Researcher: What part of the target does the binder cover?

Modeller: A helical, largely hydrophobic patch, edged with charged side chains, near the C-terminal end of an HNH endonuclease from Microbacteriaceae. Every structure and effect we discuss comes from a model's prediction of the interface, not from measurement.

Researcher: The target sequence is MTGPTETTRRGVYLRDGYRCAACAAVEGLSFQHRRAVGMGGSKLVPSPVDGLTLCLVCNEACERELQDRALAYGWKVRKWVTSPDRVPVYFPHEFSWYRFEGMLRVRISSAVAMEMGCAVYGDEWMKWRAHALFGGMR

The starting minibinder, 83 residues long, is MSEKQKIAIKLGKVFVKENKDALSEEDKKILNKFADDLEDYNPDKKKFKGLSKEEAKKALKIYKNLSPSLAKYLAKIFGIKLD

Here is the predicted structure of the unmutated complex.
Amino acid sequence: MTGPTETTRRGVYLRDGYRCAACAAVEGLSFQHRRAVGMGGSKLVPSPVDGLTLCLVCNEACERELQDRALAYGWKVRKWVTSPDRVPVYFPHEFSWYRFEGMLRVRISSAVAMEMGCAVYGDEWMKWRAHALFGGMR
Amino acid sequence: MSEKQKIAIKLGKVFVKENKDALSEEDKKILNKFADDLEDYNPDKKKFKGLSKEEAKKALKIYKNLSPSLAKYLAKIFGIKLD
Repeated sequence: MTGPTETTRRGVYLRDGYRCAACAAVEGLSFQHRRAVGMGGSKLVPSPVDGLTLCLVCNEACERELQDRALAYGWKVRKWVTSPDRVPVYFPHEFSWYRFEGMLRVRISSAVAMEMGCAVYGDEWMKWRAHALFGGMR
Repeated sequence: MSEKQKIAIKLGKVFVKENKDALSEEDKKILNKFADDLEDYNPDKKKFKGLSKEEAKKALKIYKNLSPSLAKYLAKIFGIKLD
């Protein structure tokens, strides 16, 4: 997996508030590749919308116990999603949905996030959102 | 009621909370009553207590004004005709 340029990494950290999107930690930050491993092309440098700021713990967890939540909150996207900025991202510590726009994030309503997710994934977005709310609260 | 239906009710309730500033007090009352009536499913009779066709259509129209996709999903999960 090709890593981001230093400019992209710092821009993504700044976009995300220099905190882990998942748990708000300020230490141990990493650039999380939102698209699944292996499809970024060996030579493709990730753009800012391909990335998300997560601490190392949460980054690893999104491949395991947070996998369903990661999809439901847009932290991860399916490998066939060519435009990751079409999938909104939820920041739980801010109680807010965002649309990524390069190195910027634009706050959007939950209603807009619902429509954006459904435009990309159809009913699967609803199933992930519903399951994450039920399962993620256990 | 099915697991899918329980989860869909929860999704609808969270959506109302997340969008409360875009909803009038009257609309919030209608959506909260709709959710309560869906939760009051009687498994012995396998139907929803007190949920009228008129109540369901009114609630789903409110959801549709905010999120057509959510309204369609809720209607599908509960077998309600969406206008």

How do they meet?

Modeller: Along binder helix 1, Glu3, Ile7, Lys10, Leu11 and Val14 cover the target's Ala130, Leu133 and Phe134, while Phe15, Glu18 and Asn19 reach its Ser110, Ala111, Met114 and Arg129. Binder helix 4 and the loop before it meet the target's Glu115, Cys118, Asp123 and Met126.

Researcher: The first round makes the binder mutations Glu3Asp and Val14Thr. What happens?

Modeller: Predicted stability is essentially unchanged, so the start remains the running best. The shorter Asp3 loses touch with the target's Phe134, while Thr14, similar in shape to valine, still rests on its Leu133. That suggests the Glu3 contact is dispensable here.

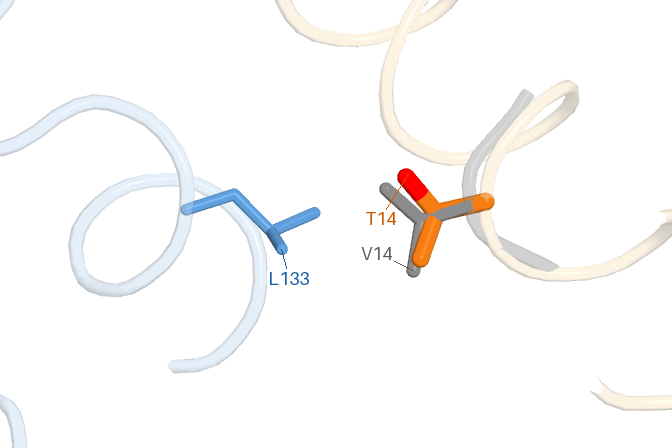
Val14Thr beside target Leu133, with the old side chain gray, the new one orange and target residues blue. The close-ups each come from a single predicted structure, whose polar contacts are dashed; some don't hold up in repeat predictions, and the text doesn't count them.

Researcher: What about Glu3Arg with Ser67His?

Modeller: The pair is predicted to destabilize the complex greatly, leaving no reliable binding arrangement. In the running best, Glu3 lies against the target's Phe134, and loop residue Ser67 hydrogen bonds to its Glu115. A histidine ring may be too bulky for that loop position, though the charge reversal could also contribute.

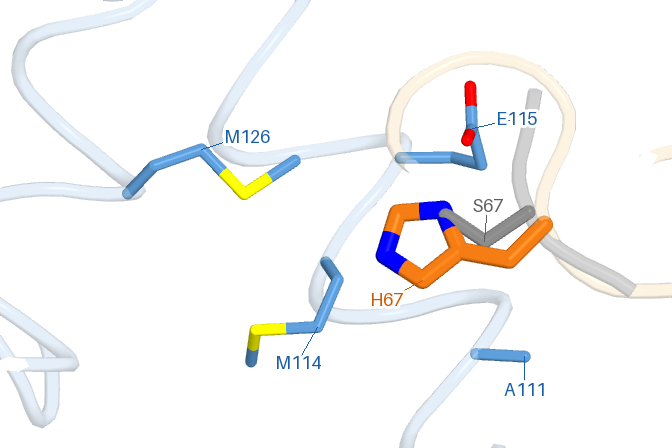
Ser67His with target Ala111, Met114, Glu115 and Met126.

Researcher: And Leu66Gln with Ser69Val?

Modeller: Strong destabilization is predicted, and the binder cannot be placed with confidence. Leu66, in helix 3, only grazes the target's Ala111. Ser69, in helix 4, bonds to the target's Glu115 through both backbone and side chain and touches its Cys118. Valine has no hydroxyl to offer that carboxylate, making it the likelier cause.

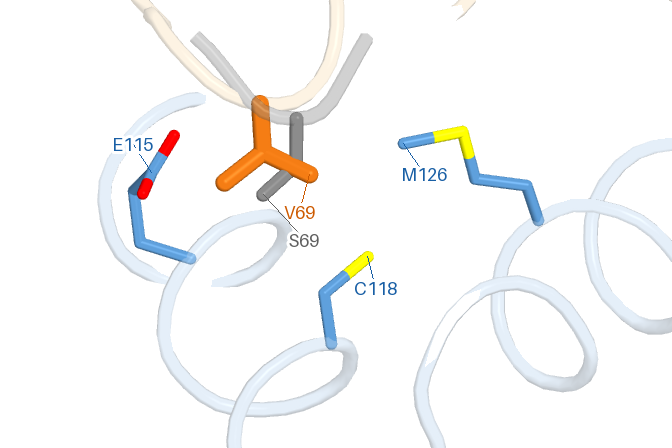
Ser69Val with target Glu115, Cys118 and Met126.

Researcher: The next round combines Glu3Ser, Tyr73Glu and Lys76Arg.

Modeller: Together they are predicted to destabilize the complex severely. Glu73 still touches the target's Met126, as tyrosine does, but brings a negative charge close to its Asp123, which probably repels it. Arg76 does not keep lysine's salt bridge to that aspartate, and Ser3 finds no lasting partner. The binder's Ile7, Lys10 and Leu70 also lose packing contacts.

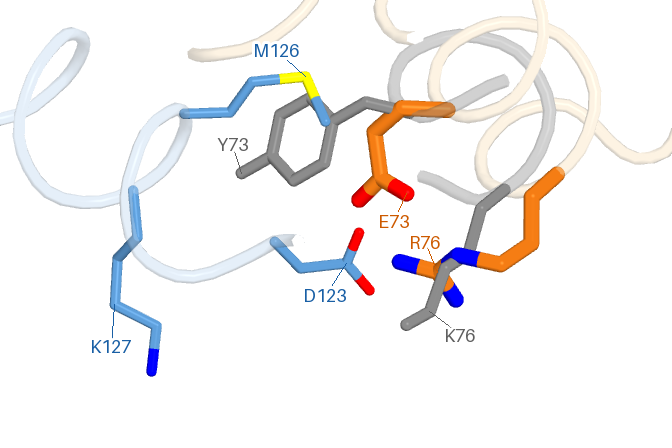
Tyr73Glu and Lys76Arg with target Asp123, Met126 and Lys127.

Researcher: How do Glu18Gly and Leu70Ile fare?

Modeller: The predicted complex is much less stable, with no dependable placement. Glycine removes Glu18's hydrogen bond to the target's Ser110 and its salt bridge to Arg129, and it tends to weaken helices. Isoleucine branches closer to the backbone than Leu70, which may spoil the fit against the target's Met126. Either could be responsible.

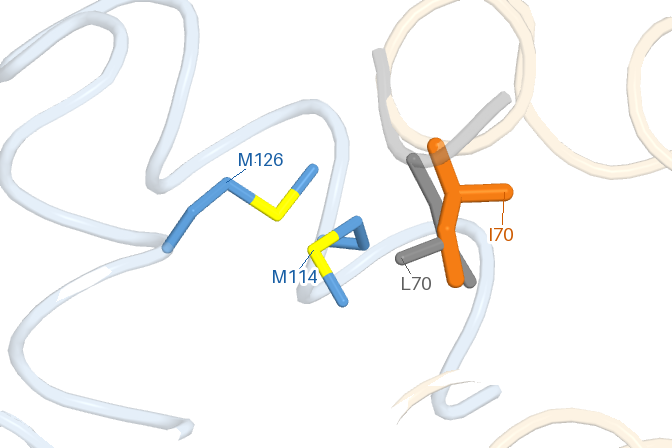
Leu70Ile with target Met114 and Met126.

Researcher: What do Ser67Thr and Tyr73Phe do?

Modeller: They are predicted to destabilize the complex, though less drastically. Thr67 preserves the hydrogen bond to the target's Glu115. Phe73, lacking tyrosine's hydroxyl, stays on the target's Met126 and also touches its Asp123. These contacts don't explain the decline.

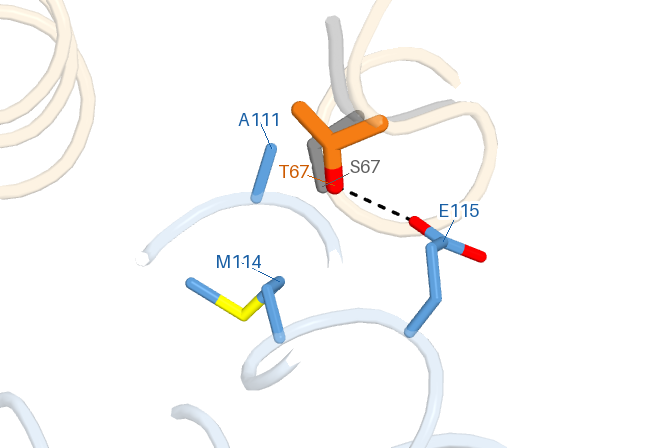
Ser67Thr with target Ala111, Met114 and Glu115.

Researcher: Now take Lys10Glu, Leu11Ala and Leu66Ile.

Modeller: A large destabilization is predicted, and no convincing complex emerges. Lys10 and Leu11 both lie against the target's Leu133, and Lys10 also hydrogen bonds to its backbone. Glutamate cannot donate that bond, and alanine offers much less hydrophobic surface, so both plausibly matter more than the change at the peripheral Leu66.

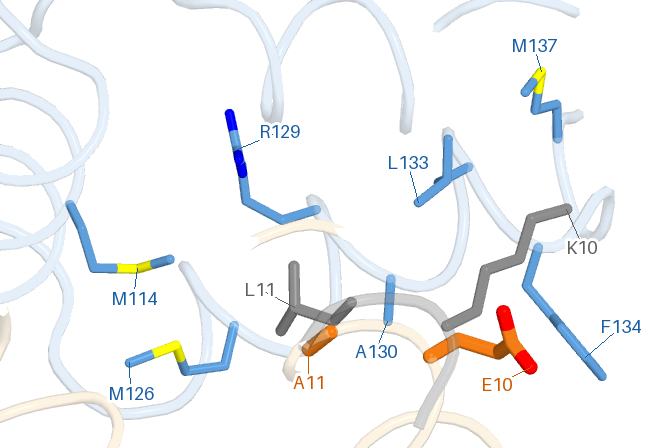
Leu11Ala and Lys10Glu with target Met114, Met126, Arg129, Ala130, Leu133 and Phe134.

Researcher: Suppose the mutations are Ser69Leu and Lys76Met.

Modeller: They are predicted to destabilize the complex sharply, leaving the binder's position uncertain. Both put hydrophobic groups where polar ones meet target carboxylates: Ser69 at Glu115, and Lys76 at Asp123. As with valine at position 69, the lost hydroxyl may matter, but neither substitution comes alone.

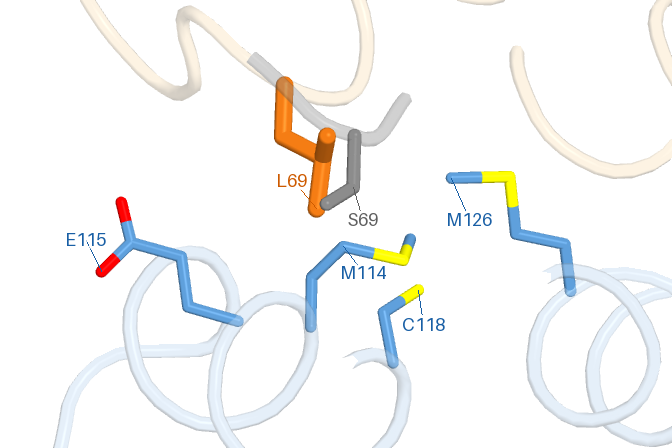
Ser69Leu with target Met114, Glu115, Cys118 and Met126.

Researcher: What comes of Val14Ser with Asn65Gly?

Modeller: This pair is predicted to stabilize the complex, and both mutations enter the running best. Ser14 touches the target's Leu133 as valine does, while Lys10 stops packing there. Position 65, at the end of helix 3, has no persistent target contact either way. Glycine might ease the turn into the loop, but the contacts offer no explanation.

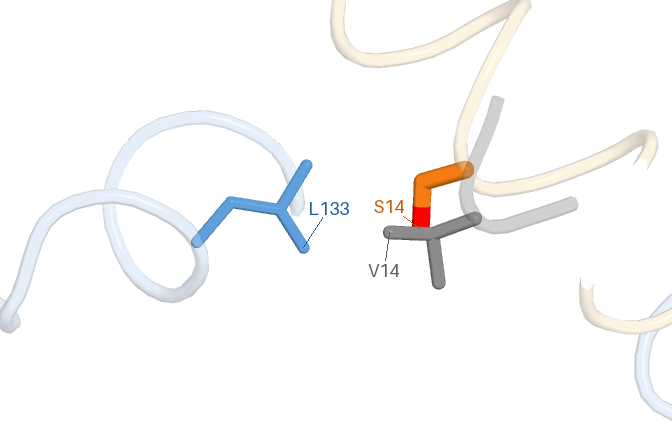
Val14Ser beside target Leu133.

Researcher: On that new background, what about Ser67Tyr and Pro68Asn?

Modeller: The prediction is a heavy destabilization, with no trustworthy arrangement. Ser67 bonds to the target's Glu115, and Pro68 rests against it at the start of helix 4. Tyrosine, like histidine earlier, may crowd this junction, and losing proline may loosen it.

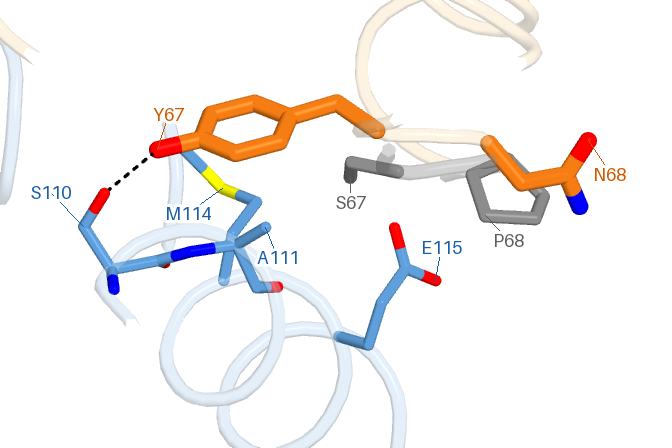
Ser67Tyr and Pro68Asn with target Ser110, Ala111, Met114 and Glu115.

Researcher: And Leu38Met, Leu66Arg and Ser67Thr together?

Modeller: They are predicted to stabilize the complex, so all three join the running best. Thr67 keeps the bond to the target's Glu115 and adds packing against its Ala111. Arg66 only brushes that alanine, as leucine does, and position 38 in helix 2 stays without a regular target contact.

Helix 1 also redistributes its contacts. The binder's Ile7 gains the target's Lys127, Lys10 regains Leu133, and Leu11 gains Met114, while Ser14 and Phe15 lose their packing. Since Ser67Thr also appears in a destabilizing pair, the credit stays with the combination.

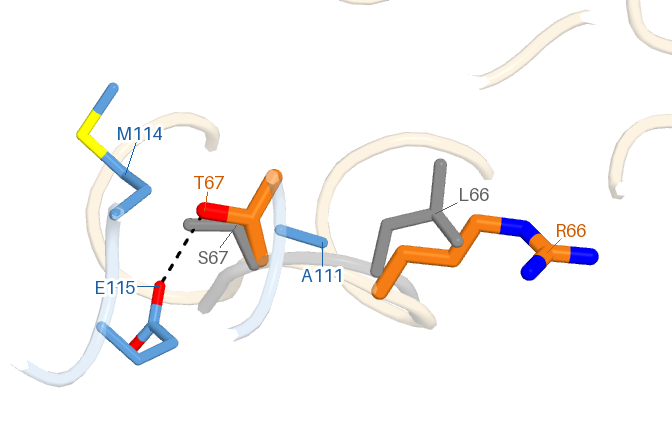
Ser67Thr and Leu66Arg with target Ala111, Met114 and Glu115.

Researcher: How does that design respond to Asn19Asp and Glu25Lys?

Modeller: The complex is predicted to be far less stable. Asn19 hydrogen bonds to the target's Ser110 in the running best, whereas Asp19 only skims its Ser109, Ser110 and Ala111. The binder shifts, and its Leu11 leaves the target's Met114. Position 25 in helix 2 has no consistent target contact before or after, so suspicion falls on the new charge at position 19.

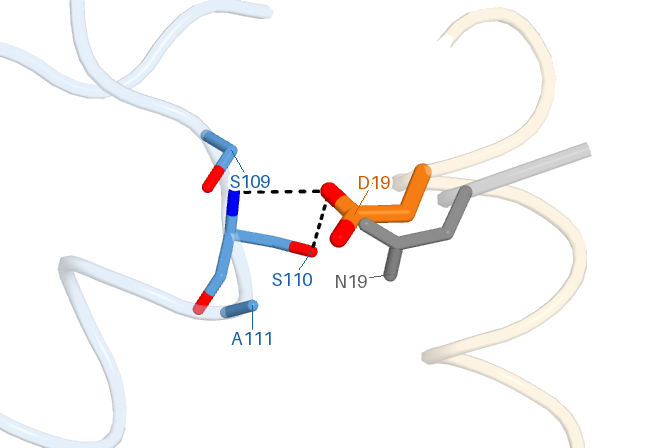
Asn19Asp with target Ser109, Ser110 and Ala111.

Researcher: What if Asn19Asp comes with Tyr73Lys?

Modeller: That is also predicted to destabilize the complex greatly. Here Asp19 keeps the bond to the target's Ser110, so losing that bond cannot be a general explanation. Lys73 still touches the target's Met126 and turns tyrosine's packing on Asp123 into a salt bridge, but Lys76 loses its own bridge there. The binder's Ile7 gains the target's Met126, while Lys10 lets go of Leu133. One ion pair thus replaces another, and an aromatic ring is lost.

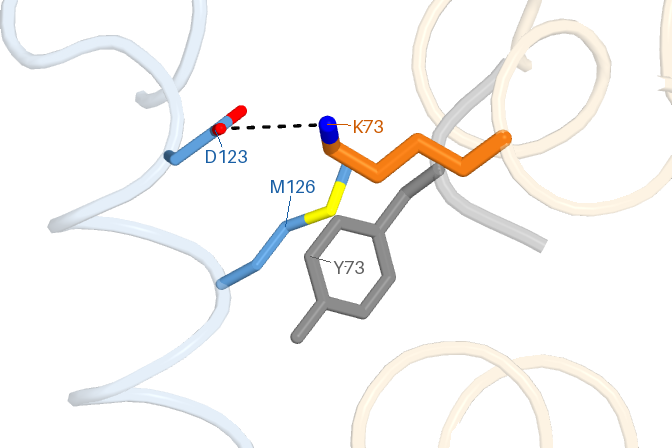
Tyr73Lys with target Asp123 and Met126.

Researcher: Consider Lys10His, Phe15Ile and Asn19Asp.

Modeller: Severe destabilization is predicted, without a credible placement. Lys10's long chain lies across the target's Leu133 and Phe134, a span histidine may not match. Phe15 makes only slight contact with the target's Ala111 in the running best, and the partner of its Ser110 again becomes charged.

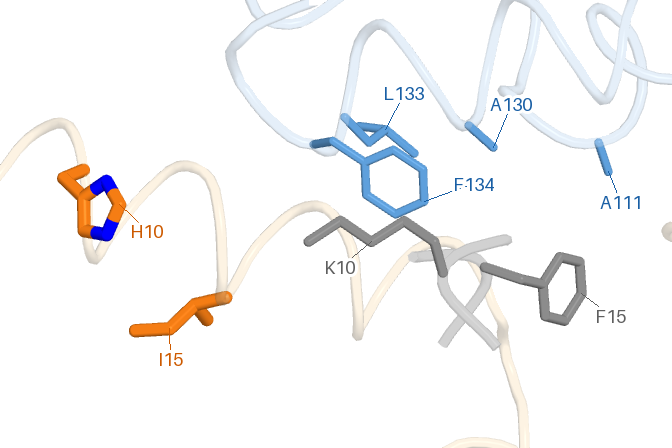
Lys10His and Phe15Ile, overlaid on the earlier design's pose, with target Ala111, Ala130, Leu133 and Phe134.

Researcher: And just Lys10His with Asn19Asp?

Modeller: These two are predicted to destabilize the complex greatly as well, and the binder's position remains unresolved. Phe15Ile is therefore not needed for the loss. Altering the binder's contacts with the target's Leu133, Phe134 and Ser110 appears sufficient, though the two mutations cannot be separated.

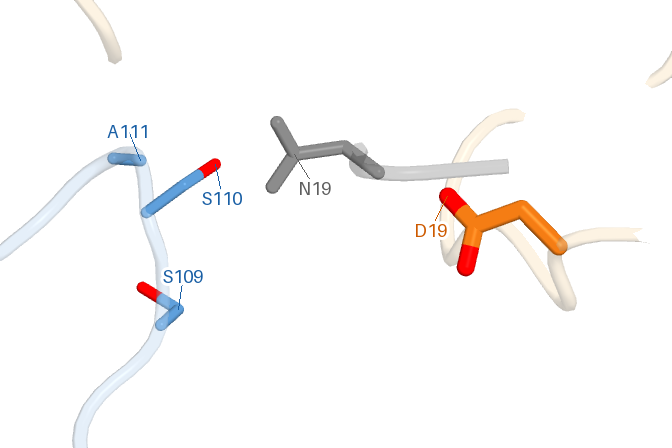
Asn19Asp, overlaid on the earlier design's pose, with target Ser109, Ser110 and Ala111.

Researcher: What about Lys10His, Asn19Asp and Tyr73Lys?

Modeller: Again the predicted destabilization is large, with no well-defined complex. Lysine in place of the ring against the target's Asp123 and Met126 does not rescue the other two mutations. Every variant with Asp19 fares poorly, which suggests a preference for the neutral amide, although Asp19 never appears alone.

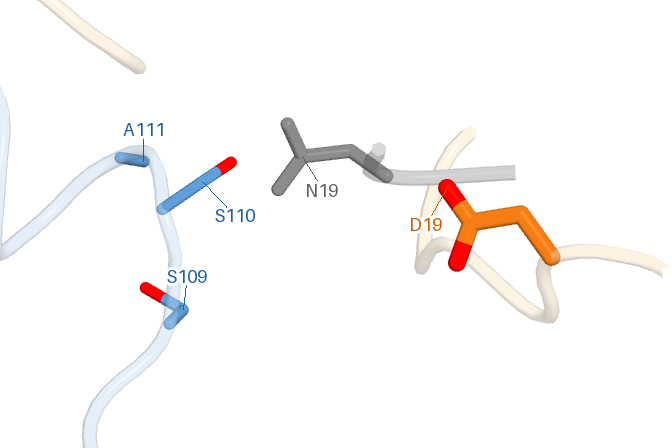
Asn19Asp, superimposed on the earlier design's pose, near target Ser109, Ser110 and Ala111.

Researcher: What is the effect of Glu3Asp, Ile7Val and Pro68Ser?

Modeller: They are predicted to destabilize the complex substantially. Glu3 hydrogen bonds to the target's His131 in the running best, and Asp3 loses that bond. Val7 keeps isoleucine's contact with the target's Ala130 but not Lys127. Ser68 replaces proline's packing on the target's Glu115 with backbone and side-chain hydrogen bonds, and Thr67 gains packing there. Those gains apparently cannot offset shorter side chains on helix 1 or the loss of proline's rigidity. Glu3Asp is tolerated in the first round, but on a different background.

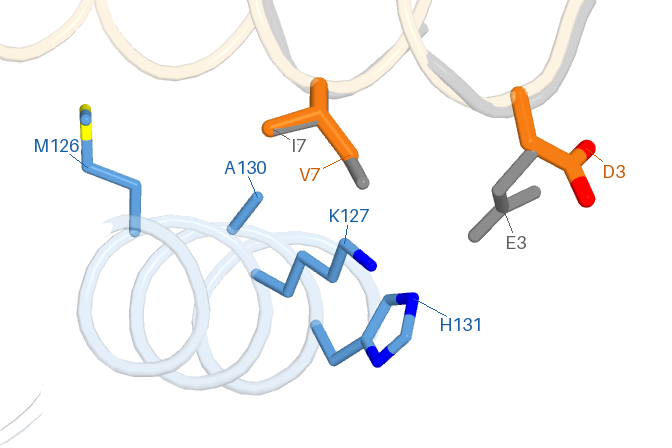
Ile7Val and Glu3Asp with target Met126, Lys127, Ala130 and His131.

Researcher: And Leu11His with Asn19Gln?

Modeller: The pair is predicted to destabilize the complex strongly, and no reliable arrangement survives. Leu11 nestles among the target's Met114, Met126, Arg129 and Ala130, a largely nonpolar setting that probably suits histidine poorly. Glutamine keeps Asn19's amide, but its extra length may misalign the bond to the target's Ser110.

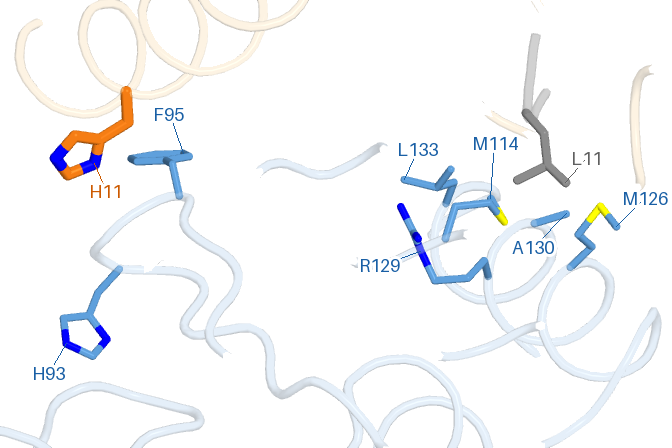
Leu11His, overlaid on the earlier design's pose, with target Met114, Met126, Arg129, Ala130 and Leu133.

Researcher: Which design is best overall?

Modeller: The one carrying Val14Ser, Leu38Met, Asn65Gly, Leu66Arg and Ser67Thr. Its complex is predicted to be far more stable than the starting one, with a confidently modelled interface. Its sequence is MSEKQKIAIKLGKSFVKENKDALSEEDKKILNKFADDMEDYNPDKKKFKGLSKEEAKKALKIYKGRTPSLAKYLAKIFGIKLD

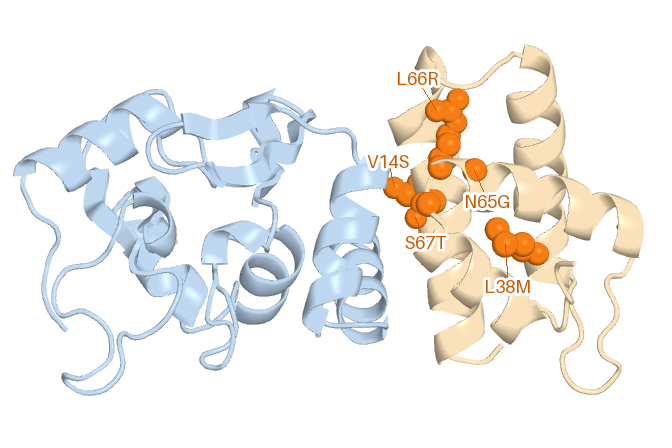
The final complex, with the target pale blue, the binder pale orange and side chains that differ from the start as orange spheres.

Researcher: So what does this target want from a binder?

Modeller: The mutations all come in groups, so preferences at single positions are inferences. On helix 1, the predictions favor substantial hydrophobic side chains at Ile7 and Leu11, covering the target's surface around Met114, Met126 and Ala130, and a long Lys10 across its Leu133 and Phe134. Polar anchors flank them: Glu3 to the target's His131, Glu18 to its Ser110 and Arg129, and neutral Asn19 to its Ser110. Position 14 can be small and polar.

Around helix 4, they favor small hydroxyl side chains at 67 and 69 for the target's Glu115, with Pro68 between them, then Tyr73 over its Met126 and Lys76 paired with its Asp123. They disfavor rings at 67, hydrophobic groups at 69, charges at 19 or 73, and smaller or more polar replacements for Ile7 and Leu11.